Nanobody designs against a Lactobacillaceae MmcQ/YjbR family protein

The target is an MmcQ/YjbR family DNA-binding protein from Lactobacillaceae, with this sequence: MTRGELFAYLLNTYNVTPEFMWKRHPKYAVFRHPDNKKWFALVMNVDPLKVGINDSPNNEIEVLDVKMNPEEISILQKAAGFKPAYHMNKEHWISIILDQFTLGKIIPLIANSFELTM

The starting nanobody, numbered sequentially along its chain and not by an antibody scheme, is: QVQLQESGGGLVQAGGSLRLSCAASGHTSSIRATGWFRQAPGKEREFVGAIFKLFGVESYADSVKDRFTISRDNAKNTVYLEMNNLKPEDTAVYYCAAAIKVSRRYERPEAYAYWGQGTQVTVSS

The two are predicted to dock like this:
């Protein structure tokens, strides 16, 4: 899926819009709870090599970081399309290669992160 | 609590296929992972594979990798084990098991809180 599709989903479901907080990374988008300001999702455009992807035809890929229980991270980060968290704490966050998944696959991951950050 | 019932076992020729079902009832929303184990006579219960609730990640023992597939039907609260290219060494009682917490030790029987009664699979040469 694309970042645009993900942003539309987050607006429609959680009433949140992206925050762009880095001048050197103007497309890095943070999603936080309105009430407690905690981050539950971060969308980044990254060099595939920086997340261990050597055979991408693209110069940049879309990476979604979500919060997750460390035991689940240890299982899931070895599955296709999942990587140790880029940028965020690797014990509590996981990276998702966004174009490898449909929205239906992403929905439970977002919901889990949202609940963990309440 | 959670109750599990296996079905679909039987006799099959080597090279054949069989699909087992694990129907869950009770507090099924508490299930975080479903595992398949098997036990041949005189042997320890061994891990076959597992499917995790979060994202449906699948893990398999090396001995069954590429021959067995686990899937889930959420509407029926049922997990399936599809076994292809069966061999005589796959002969065992097959058990499904449910974990209410995710563990890195998911290949161990101790990670699972609830167990089915087992279904016999016999592969003849």
């Amino acid at each position: 899926m694309t970042r645009g599709e993900l942003f539309a989903y987050l607006l429609n479901t959680y009433n949140v819009t992206p925050e762009f907080m880095w001048k050197r990374h103007p497309k890095y988008a943070v999603f936080r709870h309105p009430d407690n300001k905690k981050w539950f999702a971060l969308v980044m455009n990254v060099d595939p090599l920086k997340v261990g992807i050597n055979d991408s035809p693209n110069n940049e890929i879309e990476v979604l970081d979500v919060k997750m229980n460390p035991e689940e991270i240890s299982i899931l980060q070895k599955a296709a399309g999942f990587k140790p968290a880029y940028h965020m704490n690797k014990e509590h966050w996981i990276s998702i290669i966004l174009d490898q998944f449909t929205l239906g696959k992403i929905i439970p991951l977002i919901a889990n992160s949202f609940e963990l950050t309440m | 609590q959670v109750q599990l019932q296996e079905s679909g076992g039987g006799l099959v020729q080597a090279g054949g296929s069989l699909r087992l079902s694990c129907a869950a009832s009770g507090h099924t929303s508490s299930i975080r992972a479903t595992g398949w184990f098997r036990q041949a006579p005189g042997k320890e219960r061994e891990f076959v594979g597992a499917i995790f609730k979060l994202f449906g990640v699948e893990s398999y023992a090396d001995s069954v990798k590429d021959r067995f597939t686990i899937s889930r039907d959420n509407a029926k609260n049922t997990v399936y084990l599809e076994m292809n290219n069966l061999k005589p060494e796959d002969t065992a009682v097959y058990y499904c098991a449910a974990a209410i917490k995710v563990s890195r030790r998911y290949e161990r029987p101790e990670a699972y809180a609830y167990w089915g009664q087992g279904t016999q699979v016999t592969v003849s040469s």

All structures and binding effects described here are computed predictions, and none is an experimental measurement.

The first design, R32N+R104N, is predicted to be about neutral, so the starting nanobody remains the incumbent. Both arginines, in CDR1 and CDR3 respectively, form salt bridges with the target, Arg32 with Glu72 and Arg104 with Glu71. Neutral asparagine keeps neither: Asn32 has no stable contact, and Asn104 only rests against the target's Ser74. The pose shifts and the binder's Phe55 picks up the target's Pro108 and Asn112, which may offset the losses.

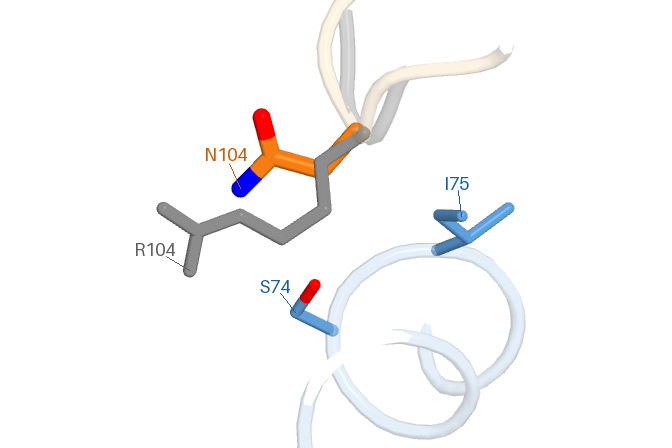
R104N beside target Ser74 and Ile75, with the old binder laid onto the new pose, the old side chain gray, the new one orange and target residues blue. Only one of the repeated predictions is pictured each time, with dashes for its possible hydrogen bonds; the description keeps to bonds found in a majority of the models.

With S103K+R104Y in CDR3, predicted affinity is lower. The incumbent's Ser103 only grazes the target's Glu71 and Ile75, while Arg104 lies against Glu71 and Ser74 and holds Glu71 by a salt bridge and a backbone hydrogen bond. The variant has no reliable pose, so whether a neighboring lysine can supply the lost charge cannot be seen.

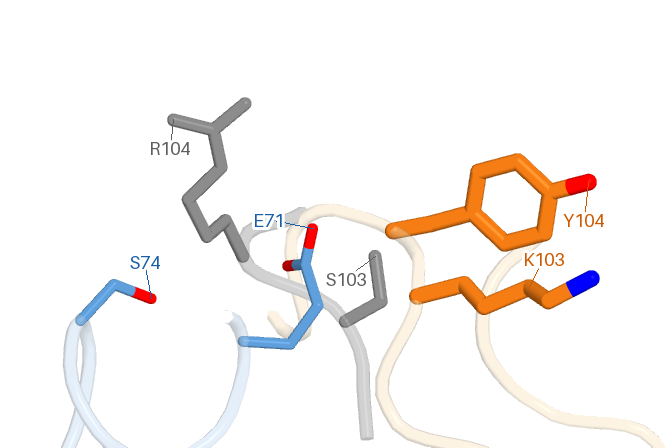
S103K+R104Y laid onto the earlier design's pose, with target Glu71 and Ser74.

S103E leaves computed binding essentially unchanged. The binder's new glutamate makes no lasting contact, and Arg104 loses its backbone hydrogen bond to the target's Glu71 and its packing on Ser74. Tolerance of an acid so near Glu71 suggests that position 103 is peripheral.

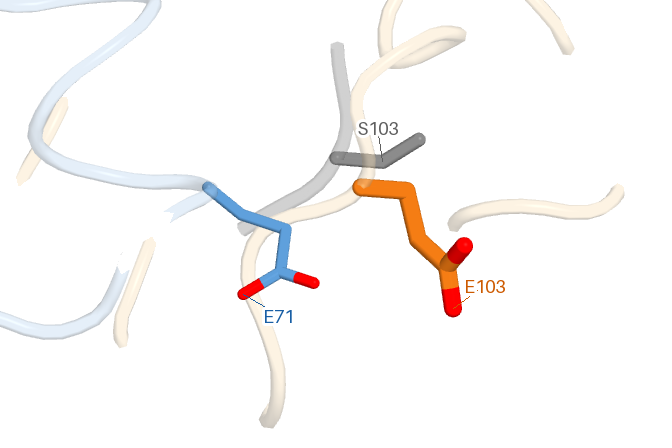
S103E with target Glu71.

F55Y+V102R is predicted to be strongly deleterious. Phe55, in CDR2, sits in a largely nonpolar target patch of Leu76, Phe82, Phe101, Lys105 and Leu109, and Val102, in CDR3, lies against the target's Glu71 and Glu72. Burying a hydroxyl or crowding in a long arginine could each be costly, but no dependable pose emerges to tell them apart.

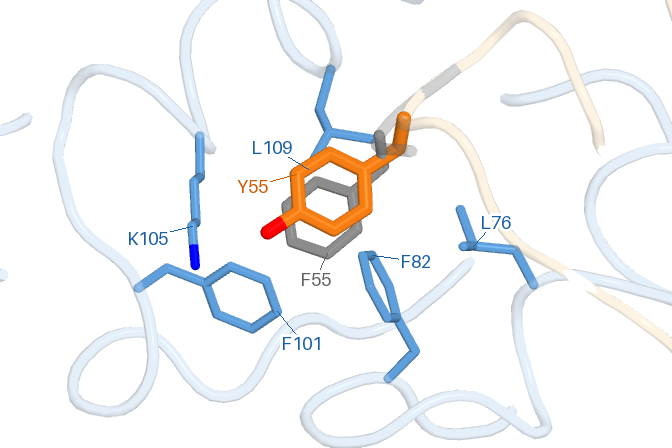
F55Y among target Leu76, Phe82, Phe101, Lys105 and Leu109.

Computed binding goes down with R104A+Y106F. Alanine removes the side chain that pairs with the target's Glu71, and phenylalanine takes the hydroxyl off a CDR3 ring that packs against the target's Ile75. The former is the larger chemical change, though the variant cannot be placed with confidence and neither substitution is isolated.

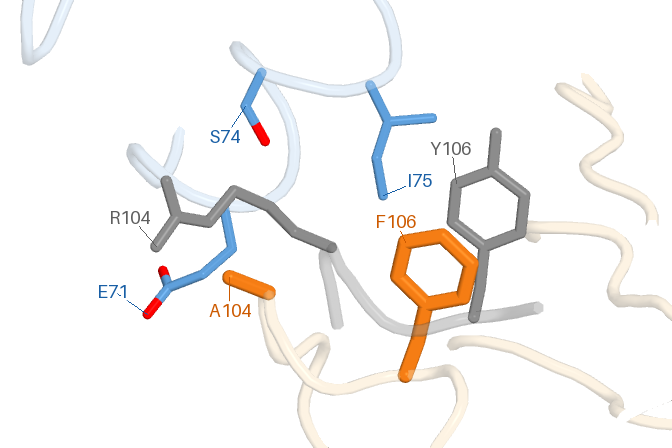
R104A+Y106F with target Glu71, Ser74 and Ile75.

A113D is predicted to be beneficial and becomes the incumbent. Neither alanine nor aspartate at this CDR3 position touches the target consistently, so the contacts do not explain the gain. An indirect effect on loop shape or overall charge is possible.

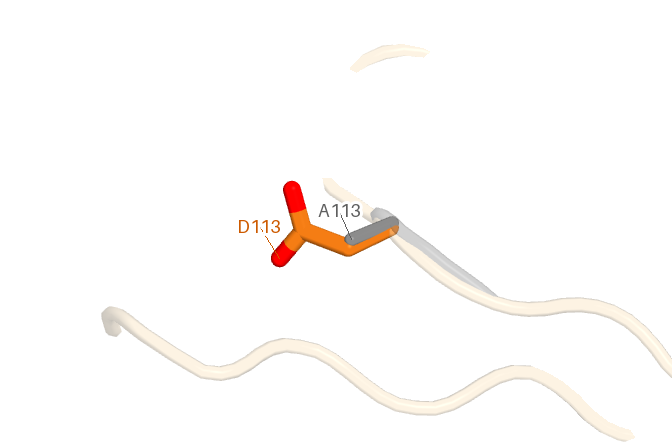
A113D, with the old binder laid onto the new pose and no target residue near enough to draw.

For R32A+L54Y, predicted affinity is much lower. In the incumbent, Arg32 bridges to the target's Glu72 and hydrogen-bonds to Asn112, while Leu54 in CDR2 nestles among the target's Met68, Glu72, Leu109 and Asn112. The design strips away those polar links and puts a bulky ring in the adjoining site. It yields no credible pose, and either substitution could be responsible.

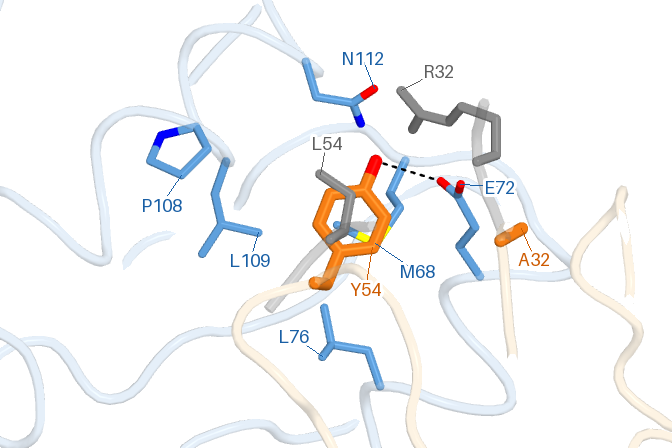
R32A+L54Y with target Met68, Glu72, Leu76, Pro108, Leu109 and Asn112.

F55L+S103R is predicted to be deleterious. Compared with phenylalanine, Leu55 keeps the target's Phe82 and Lys105 and gains Leu109, but loses Leu76 and Phe101. Arg103, like serine, only brushes the target's Glu71, so its charge finds no salt bridge. Meanwhile the binder's Leu54 leaves Leu109, and Arg104 loses its packing and backbone hydrogen bond with Glu71. The cost may lie in these disturbed neighbors.

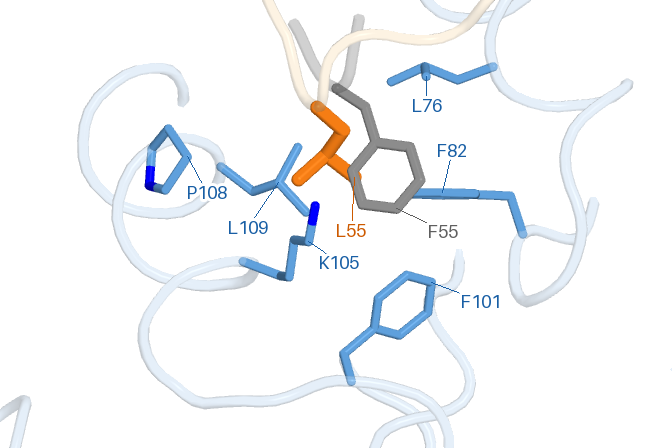
F55L with target Leu76, Phe82, Phe101, Lys105, Pro108 and Leu109.

Computed binding goes down sharply with R32A+L54V. The links from Arg32 to the target's Glu72 and Asn112 are again removed, this time with a smaller residue replacing Leu54, and again the pose is unresolved. Since both this design and R32A+L54Y lack the arginine, neither shows what position 54 tolerates by itself.

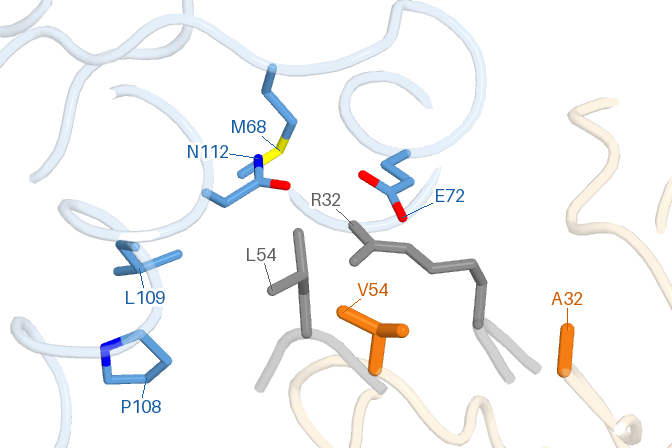
R32A+L54V with target Met68, Glu72, Pro108, Leu109 and Asn112.

Predicted affinity is higher for V57I+R104F, and both substitutions pass into the new incumbent. In CDR2, Val57 contacts the target's Ile75, and the longer isoleucine reaches Leu76 as well. Phe104 gives up the salt bridge and backbone hydrogen bond to the target's Glu71 but covers Pro70, Glu71 and Ser74. Exposed salt bridges often contribute little because water competes for both charges, so added packing plausibly outweighs the loss, although the two substitutions share the credit.

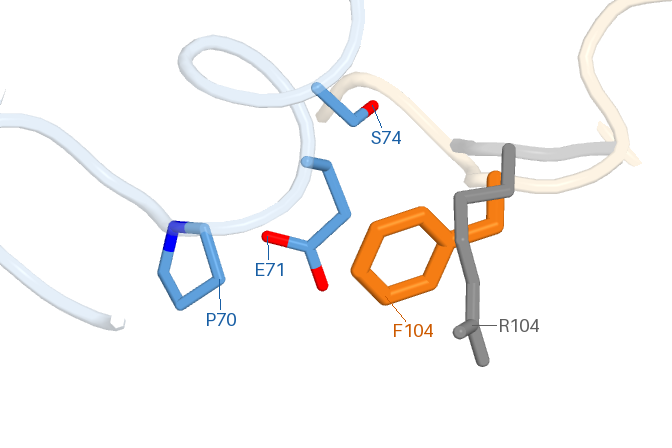
R104F with target Pro70, Glu71 and Ser74.

With F55A+F104R, computed binding goes down. Of the target patch formed by Leu76, Phe82, Phe101 and Lys105, Ala55 retains only Phe82. The restored Arg104 recovers its bonds to the target's Glu71 and hydrogen-bonds to Ser74, but leaves Pro70 uncovered. The binder's Leu54 also trades Glu72 for Pro108, and Ile57 trades Ile75 for Ala79. The extra polar bonds apparently do not pay for the other changes.

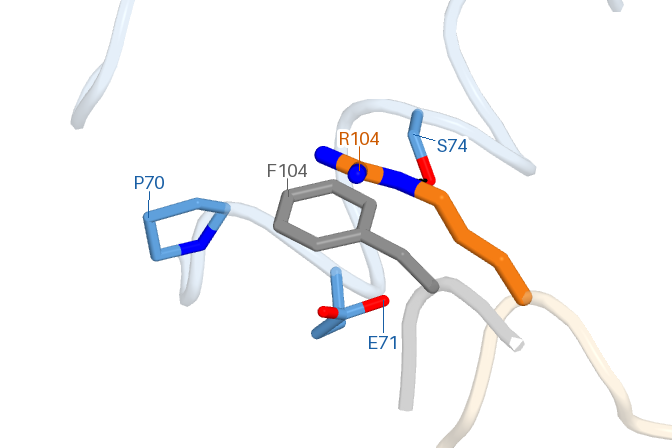
F104R with target Pro70, Glu71 and Ser74.

F55A+Y112W is predicted to be highly deleterious. Here Ala55 touches the target's Leu76 and Phe82 but not Phe101 or Lys105. The binder's position 112, in CDR3, has no persistent target contact as either tyrosine or tryptophan. Phe104 gains a backbone hydrogen bond to the target's Glu71 yet slips off Pro70, so the larger ring at 112 may be distorting the loop.

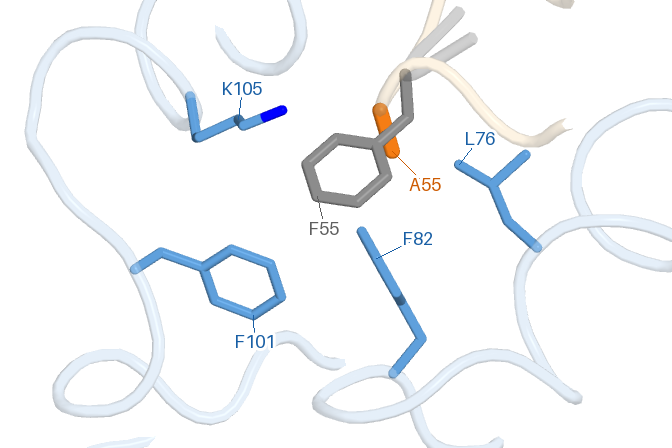
F55A with target Leu76, Phe82, Phe101 and Lys105.

Computed binding goes up with F55G+I57V, which takes over as the incumbent. Gly55 gives up the ring's whole patch and only skims the target's Leu76 and Leu109, while Val57, back to the starting residue, covers Ile75 and Leu76 just as isoleucine does. The contacts offer no reason for a gain. Glycine may permit a CDR2 backbone shape that other residues, even alanine, disfavor, but it is not tested alone. The ring at 55 is evidently dispensable in this setting.

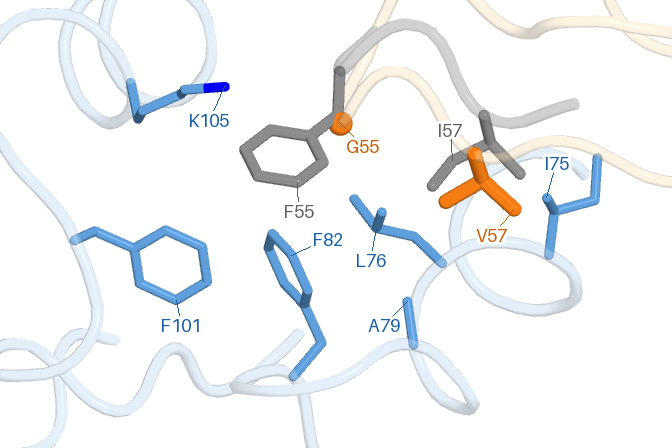
F55G+I57V with target Ile75, Leu76, Ala79, Phe82, Phe101 and Lys105.

Predicted affinity is far lower for G55E+F104L. Glutamate brings a charge close to the target's Leu76 and Leu109 and restricts the backbone, while leucine replaces the flat ring lying over the target's Pro70, Glu71 and Ser74. Either could hurt, and the pose is too uncertain to say which.

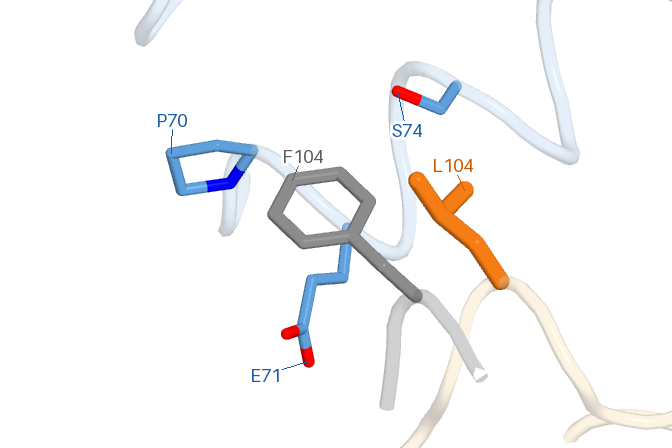
F104L with target Pro70, Glu71 and Ser74.

F104R+E107K makes computed binding go down steeply. Arg104 once more forms its salt bridge and hydrogen bonds with the target's Glu71 and Ser74, at the expense of Pro70. The binder's position 107, in CDR3, stays off the target with either charge, and Val102 gains the target's Ile75 as Val57 loses it. Both returns to arginine accompany a predicted loss, consistent with a preference for phenylalanine, though the charge reversal could also unsettle the loop.

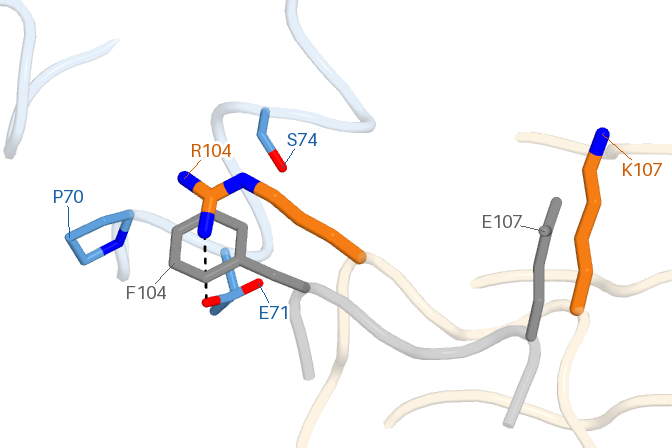
F104R+E107K with target Pro70, Glu71 and Ser74.

R32K+L54F is predicted to be severely deleterious. Lysine keeps the charge of Arg32 but lacks the broad guanidinium group that can engage the target's Glu72 and Asn112 together. Phenylalanine keeps the nonpolar character of Leu54 but may not fit between the target's Met68 and Leu109. With no trustworthy pose, both explanations remain inferences.

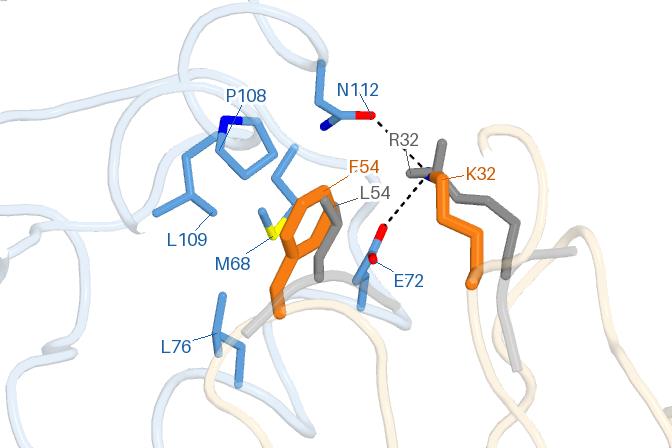
R32K+L54F with target Met68, Glu72, Leu76, Pro108, Leu109 and Asn112.

With R32P alone, predicted affinity is much lower. Pro32 makes only glancing contact with the target's Glu72, the salt bridge and the hydrogen bond to Asn112 are gone, and the binder's Leu54 also loses Glu72. This suggests that the arginine matters in this pose, although proline may additionally strain CDR1, and the earlier design with asparagine is predicted to be neutral in a shifted pose.

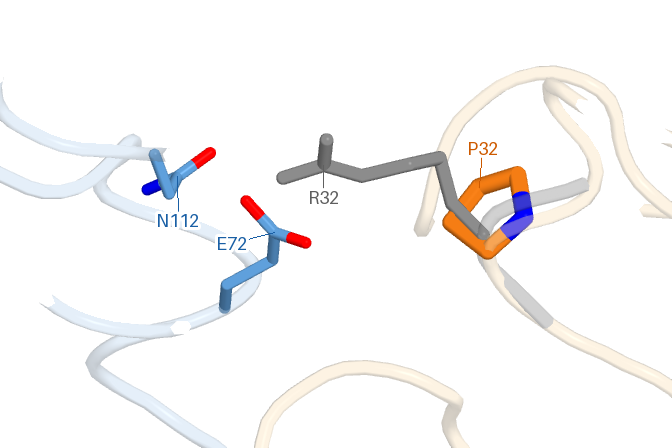
R32P with target Glu72 and Asn112.

L54V alone sends computed binding far down, and no convincing pose is found. Valine is shorter and branches next to the backbone, so it probably cannot fill the space that Leu54 occupies among the target's Met68, Glu72, Leu109 and Asn112. Being nonpolar does not appear to be enough here.

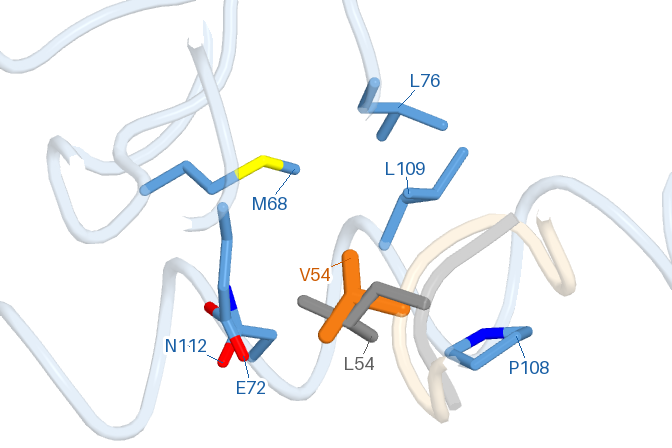
L54V with target Met68, Glu72, Leu76, Pro108, Leu109 and Asn112.

The best design overall is therefore the incumbent produced by F55G+I57V, which differs from the start by F55G+R104F+A113D. Its predicted affinity is far higher than the starting nanobody's, and its interface is modelled with confidence. Its sequence is: QVQLQESGGGLVQAGGSLRLSCAASGHTSSIRATGWFRQAPGKEREFVGAIFKLGGVESYADSVKDRFTISRDNAKNTVYLEMNNLKPEDTAVYYCAAAIKVSFRYERPEAYDYWGQGTQVTVSS

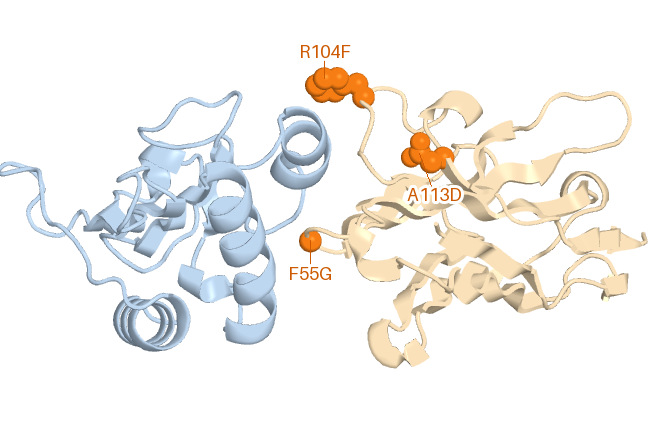
The whole final complex, with the target pale blue, the binder pale orange and side chains that differ from the start as orange spheres.

The predictions favor a binder that covers the target's helical stretch from Pro70 to Leu76 and reaches across to Met68, Leu109 and Asn112. The best-supported binder residues are Arg32, pairing with the target's Glu72 and Asn112, and Leu54, fitted against Met68, Glu72, Leu109 and Asn112. At binder position 104 they favor phenylalanine over the target's Pro70, Glu71 and Ser74, although that evidence comes from paired substitutions. The binder's Phe52, Val57 and Tyr106 provide nonpolar cover for Ile75, with Val57 also reaching Leu76, and Val102 lies against the two glutamates. Phe52 is never varied, and Val102 and Tyr106 never alone. Gly55 and Asp113 are worth keeping in the binder, even though contacts explain neither.

The predictions argue against proline at binder position 32, against shortening Leu54 and, less certainly, against aromatic rings at 54 or side chains in place of Gly55. They also give no support to adding positive charge to CDR3 merely because the target presents glutamates: every design that adds a lysine or arginine there has lower predicted affinity, albeit always alongside another substitution.